Client: I have a 122-residue nanobody aimed at a Sel1 repeat family protein from Alphaproteobacteria. How does it sit on the target?

Target sequence: MGERIDTFVNDCQTKAEKGVAESQYDRGLLYSIGKGVPRDYVAAHKWFNLAAMCGMPEARDLRAELAGQMTKEDVAEAVRQARAWLATDLVCPVESGPSPELGLAHF

Starting nanobody: QVQLQESGGGLVQAGGSLRLSCAASGTTRRILEMGWYRQAPGKERELVASIIRWGETDYADSVKGRFTISRDNAKNTVYLQMNSLKPEDTAVYYCAVRLPNFRTPPGEPDYWGQGTQVTVSS

A model of the two together, with the target as the first chain:
């Protein structure tokens, strides 16, 4: 049987918190439409931003379109939350063996 | 932009089965929803089944228990398994997809296929 949306949402959240860009992108989509979670454009923008940084540059277009539907204050909050996420010593897992220079040099 | 390539239609006897396929190309965005609509002569186009990226499905009452929709996200392909076909299932079947967008209310399909004929003989 296929995965229930609740199970997918929980798995997606876990992988997104570990820096998996594809899951960050999907998490952004879930928040943008309110599927399995309450709709939240601030959270959606945050997760699209992180997905773009962590290996899915196509998330930039969705982030920009979403920002067009948000107030400046909400966009600023979403950016703050993305930066706070990165500051928790979590870095995008881009290779076997960490690459701190990738995560540090380009914030 | 998005191109939808449908296949699997044809002529089948009542009680028979068909499997429709539709592959989407031409986009880097993940497709939120894929589905099948049908239109019989003289009737309005109606939803048959849809499936969102994360697995939730919706079926018209007239096909529940007989049709099964599924999708392969890696291939951007949606399938419709049609069992226990009846003459009233005769129609042109259209693949349709919805991409992420932020319009309100949530949008109808963004792209449509050309349609594939399904004919169920009695």
């Amino acid at each position: 049987m296929g995965e229930r949306i609740d199970t997918f949402v929980n798995d997606c959240q876990t992988k997104a918190e570990k820096g998996v860009a594809e899951s960050q992108y999907d998490r952004g989509l879930l928040y943008s439409i309110g599927k399995g979670v309450p709709r939240d454009y601030v959270a959606a923008h945050k997760w699209f931003n992180l997905a773009a940084m962590c290996g899915m540059p196509e998330a930039r277009d969705l982030r920009a379109e979403l920002a067009g539907q948000m107030t400046k204050e909400d966009v600023a909050e979403a950016v703050r939350q993305a930066r706070a996420w990165l500051a928790t010593d979590l870095v995008c897992p881009v290779e076997s063996g960490p690459s701190p220079e990738l995560g540090l040099a380009h914030f | 932009q998005v191109q939808l390539q449908e296949s699997g239609g044809g002529l089948v006897q009542a009680g028979g089965s068909l499997r429709l396929s539709c592959a989407a190309s031409g986009t880097t965005r993940r497709i939120l929803e894929m589905g099948w609509y049908r239109q019989a002569p003289g009737k309005e186009r109606e939803l048959v089944a849809s499936i969102i990226r994360w697995g939730e499905t919706d079926y018209a009452d007239s096909v529940k228990g007989r049709f099964t929709i599924s999708r392969d996200n890696a291939k951007n392909t949606v399938y419709l398994q049609m069992n226990s076909l009846k003459p009233e299932d005769t129609a042109v079947y259209y693949c349709a997809v919805r991409l992420p967008n932020f319009r309100t209310p949530p949008g109808e399909p963004d792209y449509w296929g050309q349609g594939t004929q399904v004919t169920v003989s009695s």

Consultant: The structures and binding effects I describe, however believable, are all computed and have not been measured. Numbering is sequential along each chain, with no antibody scheme.

All three binding loops meet a mostly helical surface. In CDR1, Arg29 lies against target Leu62 and forms a salt bridge with target Glu65, Arg30 pairs with target Glu22 and Asp26, and Leu32 touches target Leu29. In CDR2, Trp54 covers target Phe8, Leu29, Leu30 and Ile33, Arg53 pairs with target Asp26, and Ile52 and Glu56 meet target Lys35. In CDR3, Pro100 rests on target Leu29 and Leu62, and Phe102 on target Ser32, Leu62, Glu65 and Leu66.

Client: What happens with arginine 29 to asparagine and tryptophan 54 to valine?

Consultant: The mutant is predicted to bind much more weakly. It has no reliable modelled pose, so its contacts are unknown. A salt-bridging residue and a broad hydrophobic ring go together, and neither can take the blame alone.

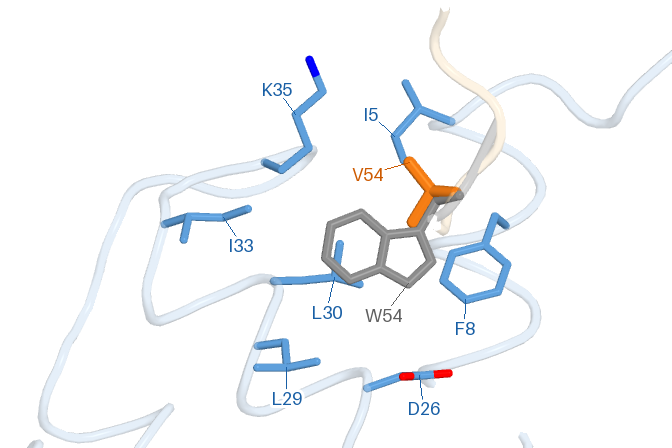
Tryptophan 54 to valine, overlaid on the earlier pose near target Phe8, Leu29, Leu30 and Ile33, with the old side chain gray, the new orange and the target's residues blue. Dashes in these pictures mark polar contacts in a single prediction; the text counts only contacts that most of the models share.

Client: And arginine 29 to serine alone?

Consultant: That is expected to help, and it becomes the parent, the design that further substitutions build on. Serine gives up target Leu62 and Glu65 and only grazes target Glu58. However, Arg103 now packs against that Glu65, and the backbone of Phe102 hydrogen-bonds to it. A smaller residue may let CDR3 settle closer.

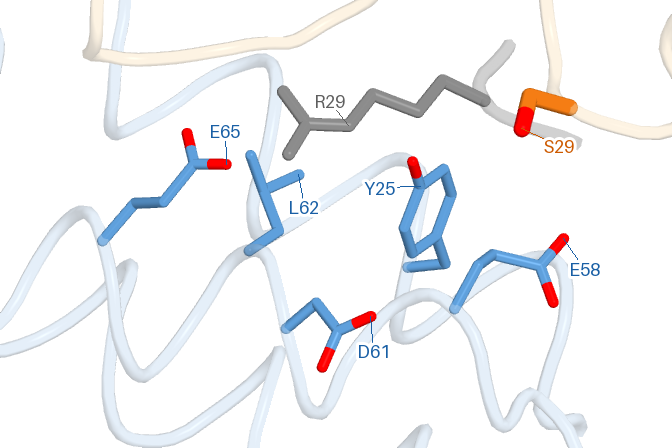
Arginine 29 to serine, with target Glu58, Leu62 and Glu65.

Client: What about isoleucine 52 to aspartate with glutamate 56 to aspartate?

Consultant: This pair is predicted to bind more tightly and is carried forward. Ile52 hardly reaches target Lys35, whereas Asp52 forms a salt bridge with it, and Asp56 keeps the one Glu56 had. Trp54 also packs against that lysine, though Arg30 loses target Glu22. Two carboxylates around one positive charge plausibly explain the gain, but their shares are unknown.

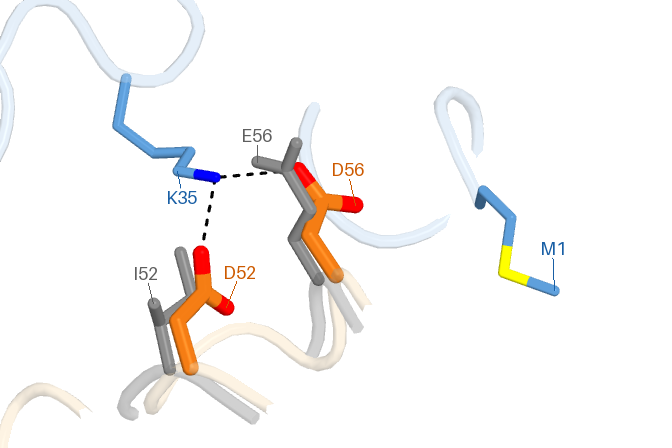
Isoleucine 52 to aspartate and glutamate 56 to aspartate, with target Met1 and Lys35.

Client: In CDR3, how about arginine 103 to aspartate, threonine 104 to asparagine, proline 106 to serine and glycine 107 to aspartate?

Consultant: Together they are expected to help, giving a new parent. Position 103 trades a salt bridge with target Glu65 for packing and a hydrogen bond with target Gln69. Arg30 moves from target Tyr25 and Asp26 to target Leu62 and Glu65, and the backbone of Ser29 hydrogen-bonds to that Tyr25. Positions 104, 106 and 107 make no lasting contact before or after, but could affect loop shape, so no single substitution gets the credit.

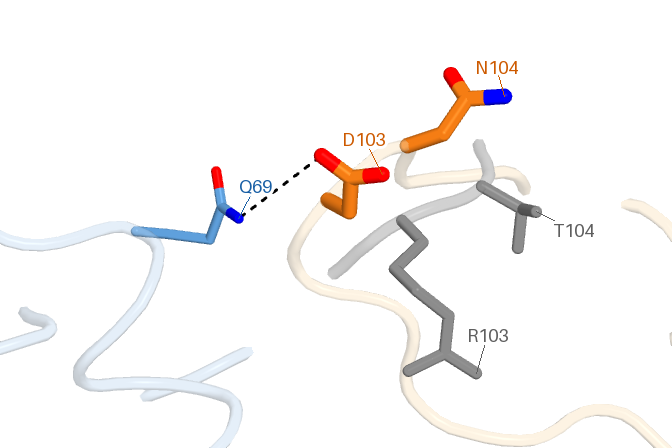
Arginine 103 to aspartate and threonine 104 to asparagine, with the old binder overlaid on the new pose near target Gln69.

Client: What does arginine 30 to tyrosine do?

Consultant: It is expected to hurt, so the parent stays. Tyrosine still touches target Leu62 and adds hydrogen bonds to target Asp61 and the backbone of target Glu58. The salt bridge to target Glu65 goes, suggesting that neutral contacts cannot replace a positive charge on this acidic stretch.

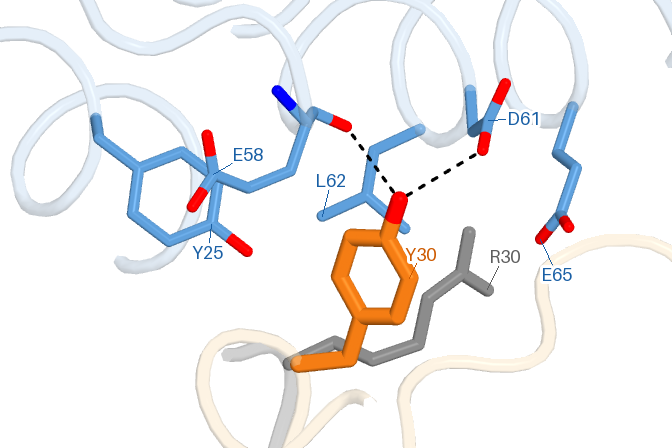
Arginine 30 to tyrosine, with target Glu58, Asp61, Leu62 and Glu65.

Client: And phenylalanine 102 to glutamine?

Consultant: Much weaker binding is predicted. The phenyl ring lies among target Ser32, Leu62, Glu65, Leu66 and Gln69, while glutamine keeps only Gln69, through packing and a backbone hydrogen bond. A flexible amide probably cannot fill this partly hydrophobic hollow as a flat ring does.

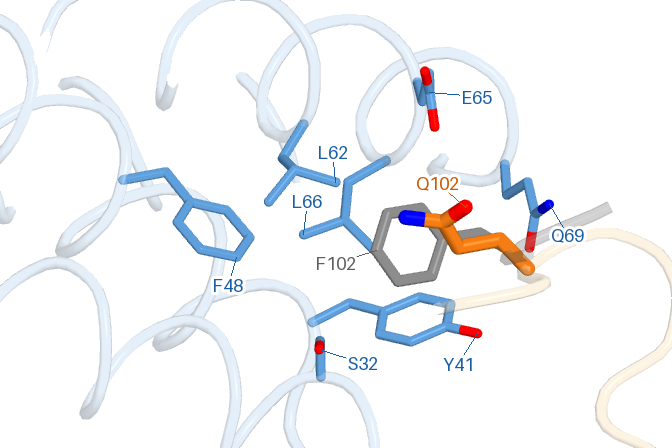
Phenylalanine 102 to glutamine, with target Ser32, Leu62, Leu66 and Gln69.

Client: Suppose we combine serine 29 to tyrosine, arginine 30 to isoleucine, aspartate 52 to serine and arginine 53 to lysine.

Consultant: That is expected to hurt badly. Tyr29 reaches target Asp61, Leu62 and Glu65, and Lys53 preserves the pairing with target Asp26. But Ile30 moves to target Tyr25 and Leu29, abandoning the Glu65 salt bridge, and Ser52 lets go of target Lys35. The lost charge pairs may outweigh the new packing.

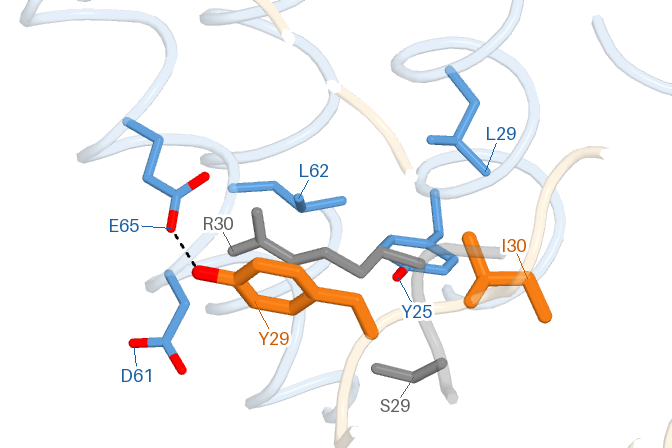
Serine 29 to tyrosine and arginine 30 to isoleucine, with the old binder overlaid on the new pose near target Tyr25, Leu29 and Glu65.

Client: What if we revert serine 29 to arginine?

Consultant: The reversion is predicted to bind more weakly. Arg29 forms salt bridges with target Asp61 and Glu65, but its backbone bond to target Tyr25 is absent, and Arg30 swings from target Leu62 and Glu65 back to target Asp26. The two arginines seem to compete for one site, so extra salt bridges need not mean a gain.

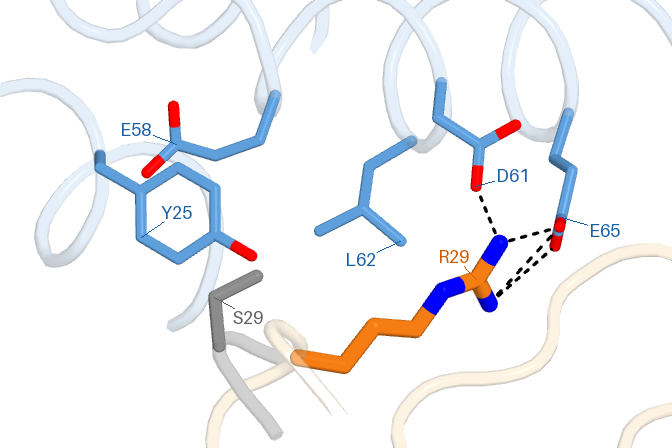
Serine 29 to arginine, with target Tyr25, Asp61, Leu62 and Glu65.

Client: How does proline 100 to tyrosine fare?

Consultant: It is predicted to bind far more weakly. Proline touches only target Leu62, while tyrosine adds target Leu29, Ser32 and Ile33. Meanwhile the binder's Leu32 loses target Leu29 and Ile33, and Trp54 loses its hydrogen bond to target Asp26. The ring probably crowds its neighbours, and the loop may miss proline's rigidity.

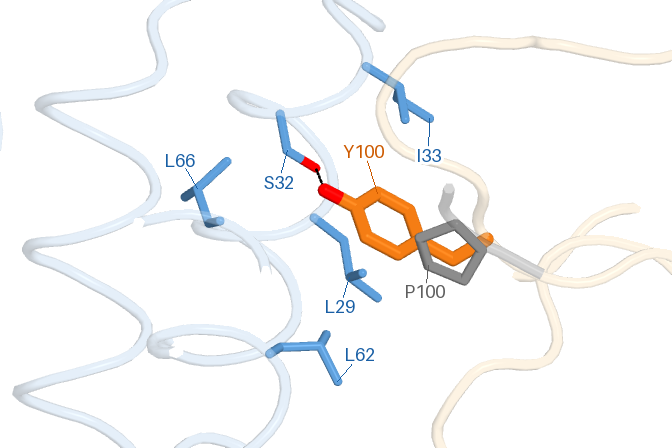
Proline 100 to tyrosine, with target Leu29, Ser32, Ile33 and Leu62.

Client: And tryptophan 54 to valine with aspartate 103 to asparagine?

Consultant: I expect these to hurt considerably. Valine touches target Ile5, Phe8 and Lys35, but loses target Leu29, Leu30 and Ile33 and the hydrogen bond to target Asp26. Asn103 still hydrogen-bonds to target Gln69, though without packing on it. The uncovered hydrophobic patch is the likelier cause, although neither substitution is isolated.

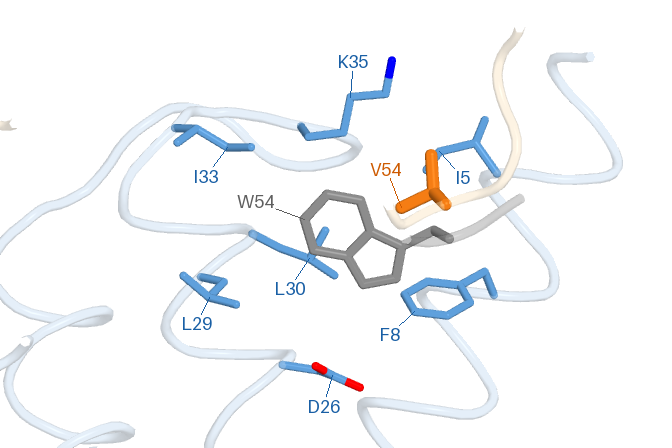
Tryptophan 54 to valine, with target Phe8, Asp26, Leu29, Leu30 and Ile33.

Client: What about asparagine 101 to arginine?

Consultant: Predicted binding is essentially unchanged, and the parent keeps asparagine. Neither side chain holds a contact with the target. Asp103 loses its hydrogen bond to target Gln69, which suggests that this bond alone is not decisive.

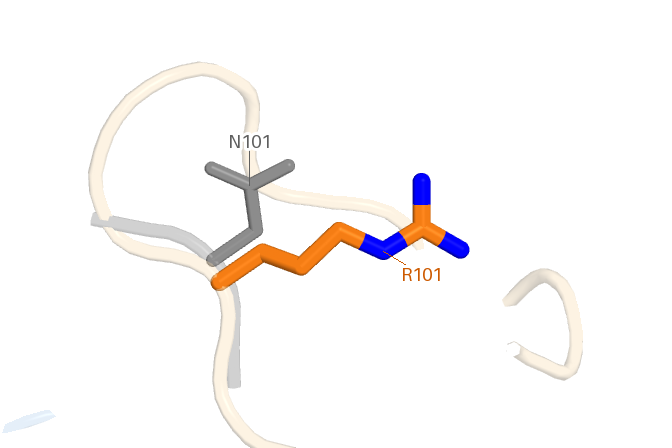
Asparagine 101 to arginine, with no target residue near enough to draw.

Client: And phenylalanine 102 to isoleucine?

Consultant: This mutant is predicted to bind much more weakly. Isoleucine keeps target Leu66 and Gln69 and reaches target Tyr41, but loses target Ser32, Leu62 and Glu65. With the glutamine result, that implies the site wants the ring's breadth and shape as well as hydrophobicity.

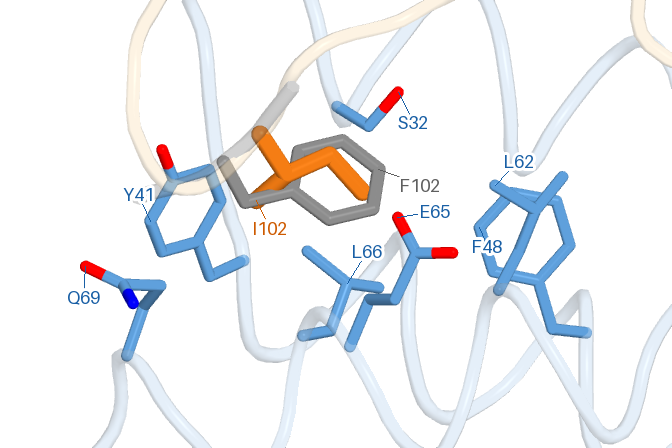
Phenylalanine 102 to isoleucine, with target Ser32, Tyr41, Leu62 and Leu66.

Client: How about arginine 30 to methionine?

Consultant: It is expected to hurt. Methionine keeps the packing on target Leu62 but cannot pair with target Glu65, and Phe102 and Asp103 lose contacts with target Gln69. As with tyrosine, the missing charge seems to matter.

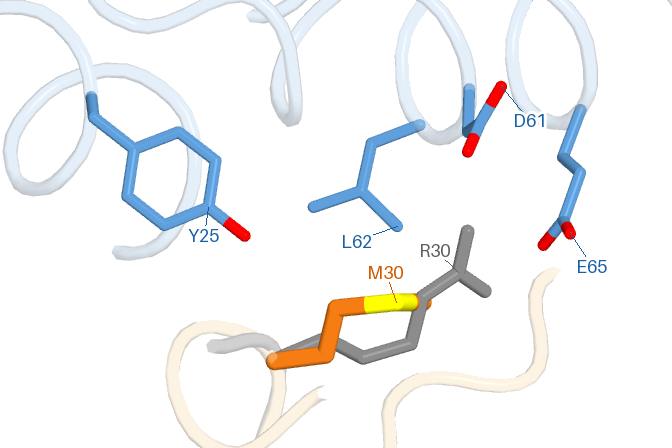
Arginine 30 to methionine, with target Leu62 and Glu65.

Client: What comes of arginine 30 to glutamine, leucine 32 to phenylalanine, arginine 53 to tyrosine and proline 100 to phenylalanine?

Consultant: Far weaker binding is predicted, with no dependable pose to inspect. The set removes the charges facing target Glu65 and Asp26 and adds rings where smaller residues fit. Either could contribute.

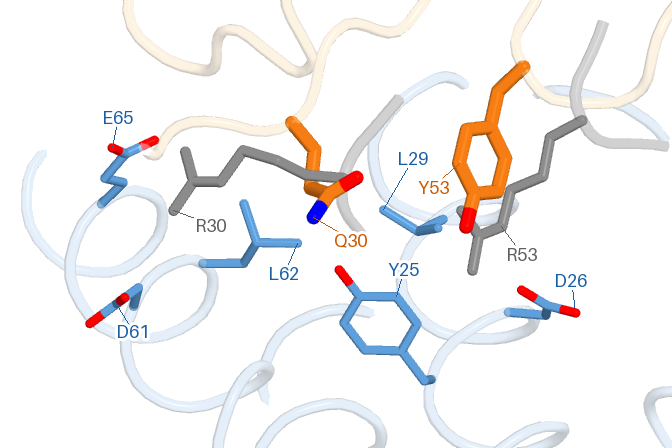
Arginine 53 to tyrosine and arginine 30 to glutamine, with target Tyr25, Asp26, Leu62 and Glu65.

Client: And serine 29 to phenylalanine with aspartate 52 to leucine?

Consultant: The pair is predicted to bind more weakly. Phe29 keeps the backbone bond to target Tyr25 and adds packing there and on target Glu58 and Leu62. Leu52 merely brushes target Lys35, and Phe102 loses target Leu62. The missing salt bridge, the added bulk or both could be responsible.

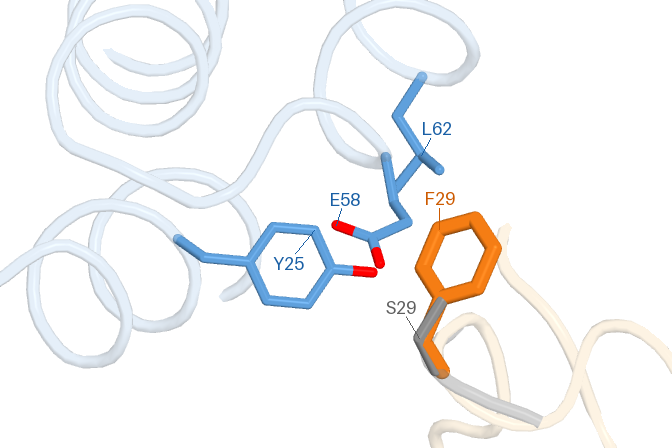
Serine 29 to phenylalanine, with target Tyr25, Glu58 and Leu62.

Client: What about leucine 32 to phenylalanine with aspartate 103 to glutamate?

Consultant: They are expected to hurt. Phe32 keeps target Ile33 but loses target Leu29, and Glu103 touches target Gln69 without the hydrogen bond. Both larger side chains appear to fit less well, though their effects cannot be separated.

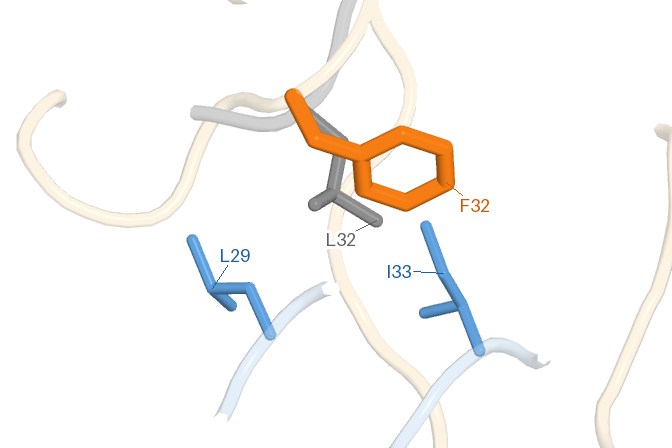
Leucine 32 to phenylalanine, with target Leu29 and Ile33.

Client: Consider serine 29 to asparagine, arginine 53 to serine, aspartate 56 to asparagine and threonine 57 to tyrosine.

Consultant: That mutant is predicted to bind much more weakly. Asn29 and Ser53 make no stable contact, so the Arg53 salt bridge to target Asp26 goes, and Arg30 leaves target Glu65 to take it over. Asn56 lacks the salt bridges Asp56 makes with target Arg4 and Lys35. Tyr57 packs on that Arg4, apparently too little to offset the lost charge pairs.

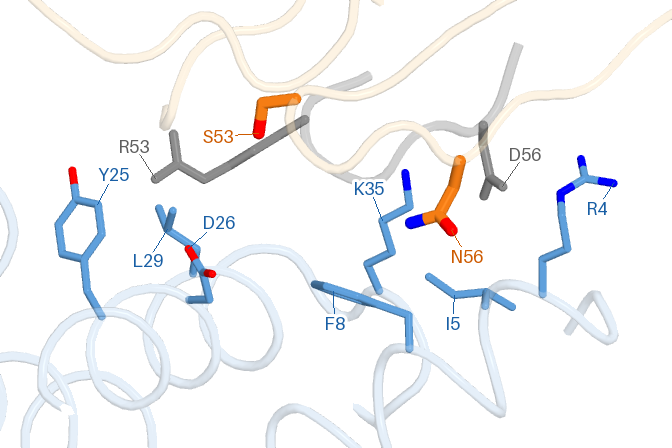
Aspartate 56 to asparagine and arginine 53 to serine, with target Arg4, Asp26 and Lys35.

Client: And serine 29 to phenylalanine with aspartate 52 to phenylalanine?

Consultant: Here too, weaker binding is predicted. Phe29 spreads over target Tyr25, Met56, Glu58 and Ala59. Phe52 packs against target Lys35 in place of the salt bridge, while Trp54 loses target Asp26, Ile33 and Lys35. The new rings may gain contact at the tryptophan's expense.

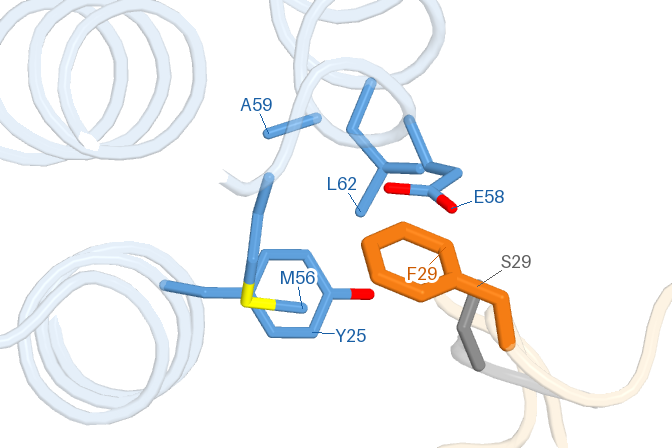
Serine 29 to phenylalanine, with target Tyr25, Met56, Glu58 and Ala59.

Client: What does leucine 32 to tyrosine do?

Consultant: It is expected to hurt substantially. Like phenylalanine, tyrosine keeps target Ile33 and loses target Leu29. Arg53 also slips off target Tyr25, and Asp56 off target Arg4. A ring here probably disturbs how the binder seats, though these contacts do not fully explain the size of the loss.

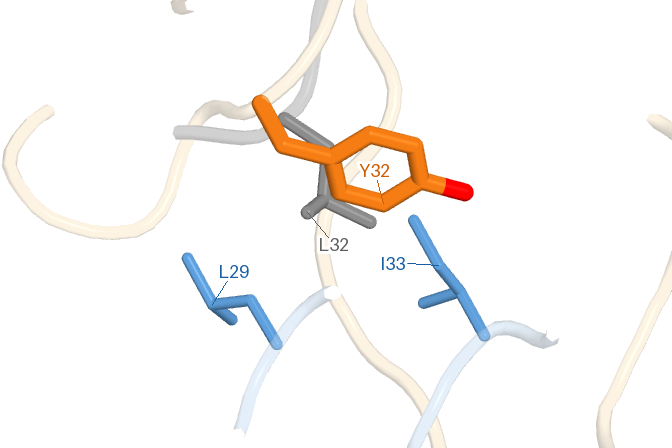
Leucine 32 to tyrosine, with target Leu29 and Ile33.

Client: Which design comes out best overall?

Consultant: The parent carrying Ser29, Asp52, Asp56, Asp103, Asn104, Ser106 and Asp107. It has a confidently modelled interface and is predicted to bind much more tightly than the starting design.

Its sequence: QVQLQESGGGLVQAGGSLRLSCAASGTTSRILEMGWYRQAPGKERELVASIDRWGDTDYADSVKGRFTISRDNAKNTVYLQMNSLKPEDTAVYYCAVRLPNFDNPSDEPDYWGQGTQVTVSS

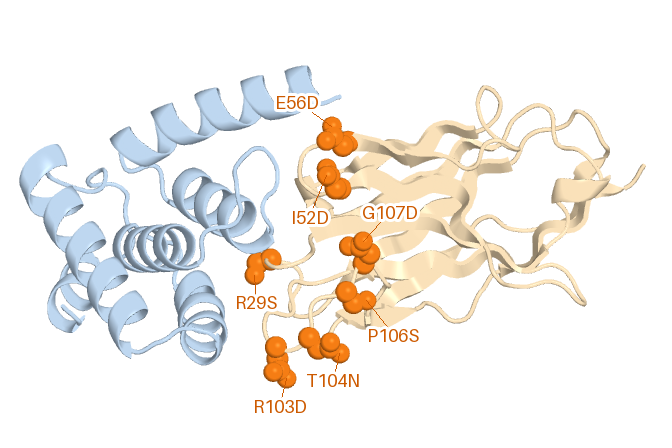
The whole final complex, with the target pale blue, the binder pale orange and side chains that differ from the start as orange spheres.

Client: So what does this target want from a binder?

Consultant: The predictions favor two aromatic anchors: Trp54 over target Phe8, Leu29, Leu30 and Ile33, and Phe102 against target Leu62 and Leu66. Between them, they favor keeping Leu32 and Pro100, where aromatic rings fare poorly.

Around that core, they favor matched charges: Arg30 for target Glu65, a positive residue at 53 for target Asp26, and aspartates at 52 and 56 for target Lys35, with Asp56 also reaching target Arg4. A small serine suits position 29, and Asp103 fits beside target Gln69. The support for positions 52, 53, 54, 56 and 103 comes only from combined substitutions.

The changes to avoid, on these predictions, are shrinking the anchors, neutralizing those charge pairs and adding bulk that gains contacts by displacing its neighbours.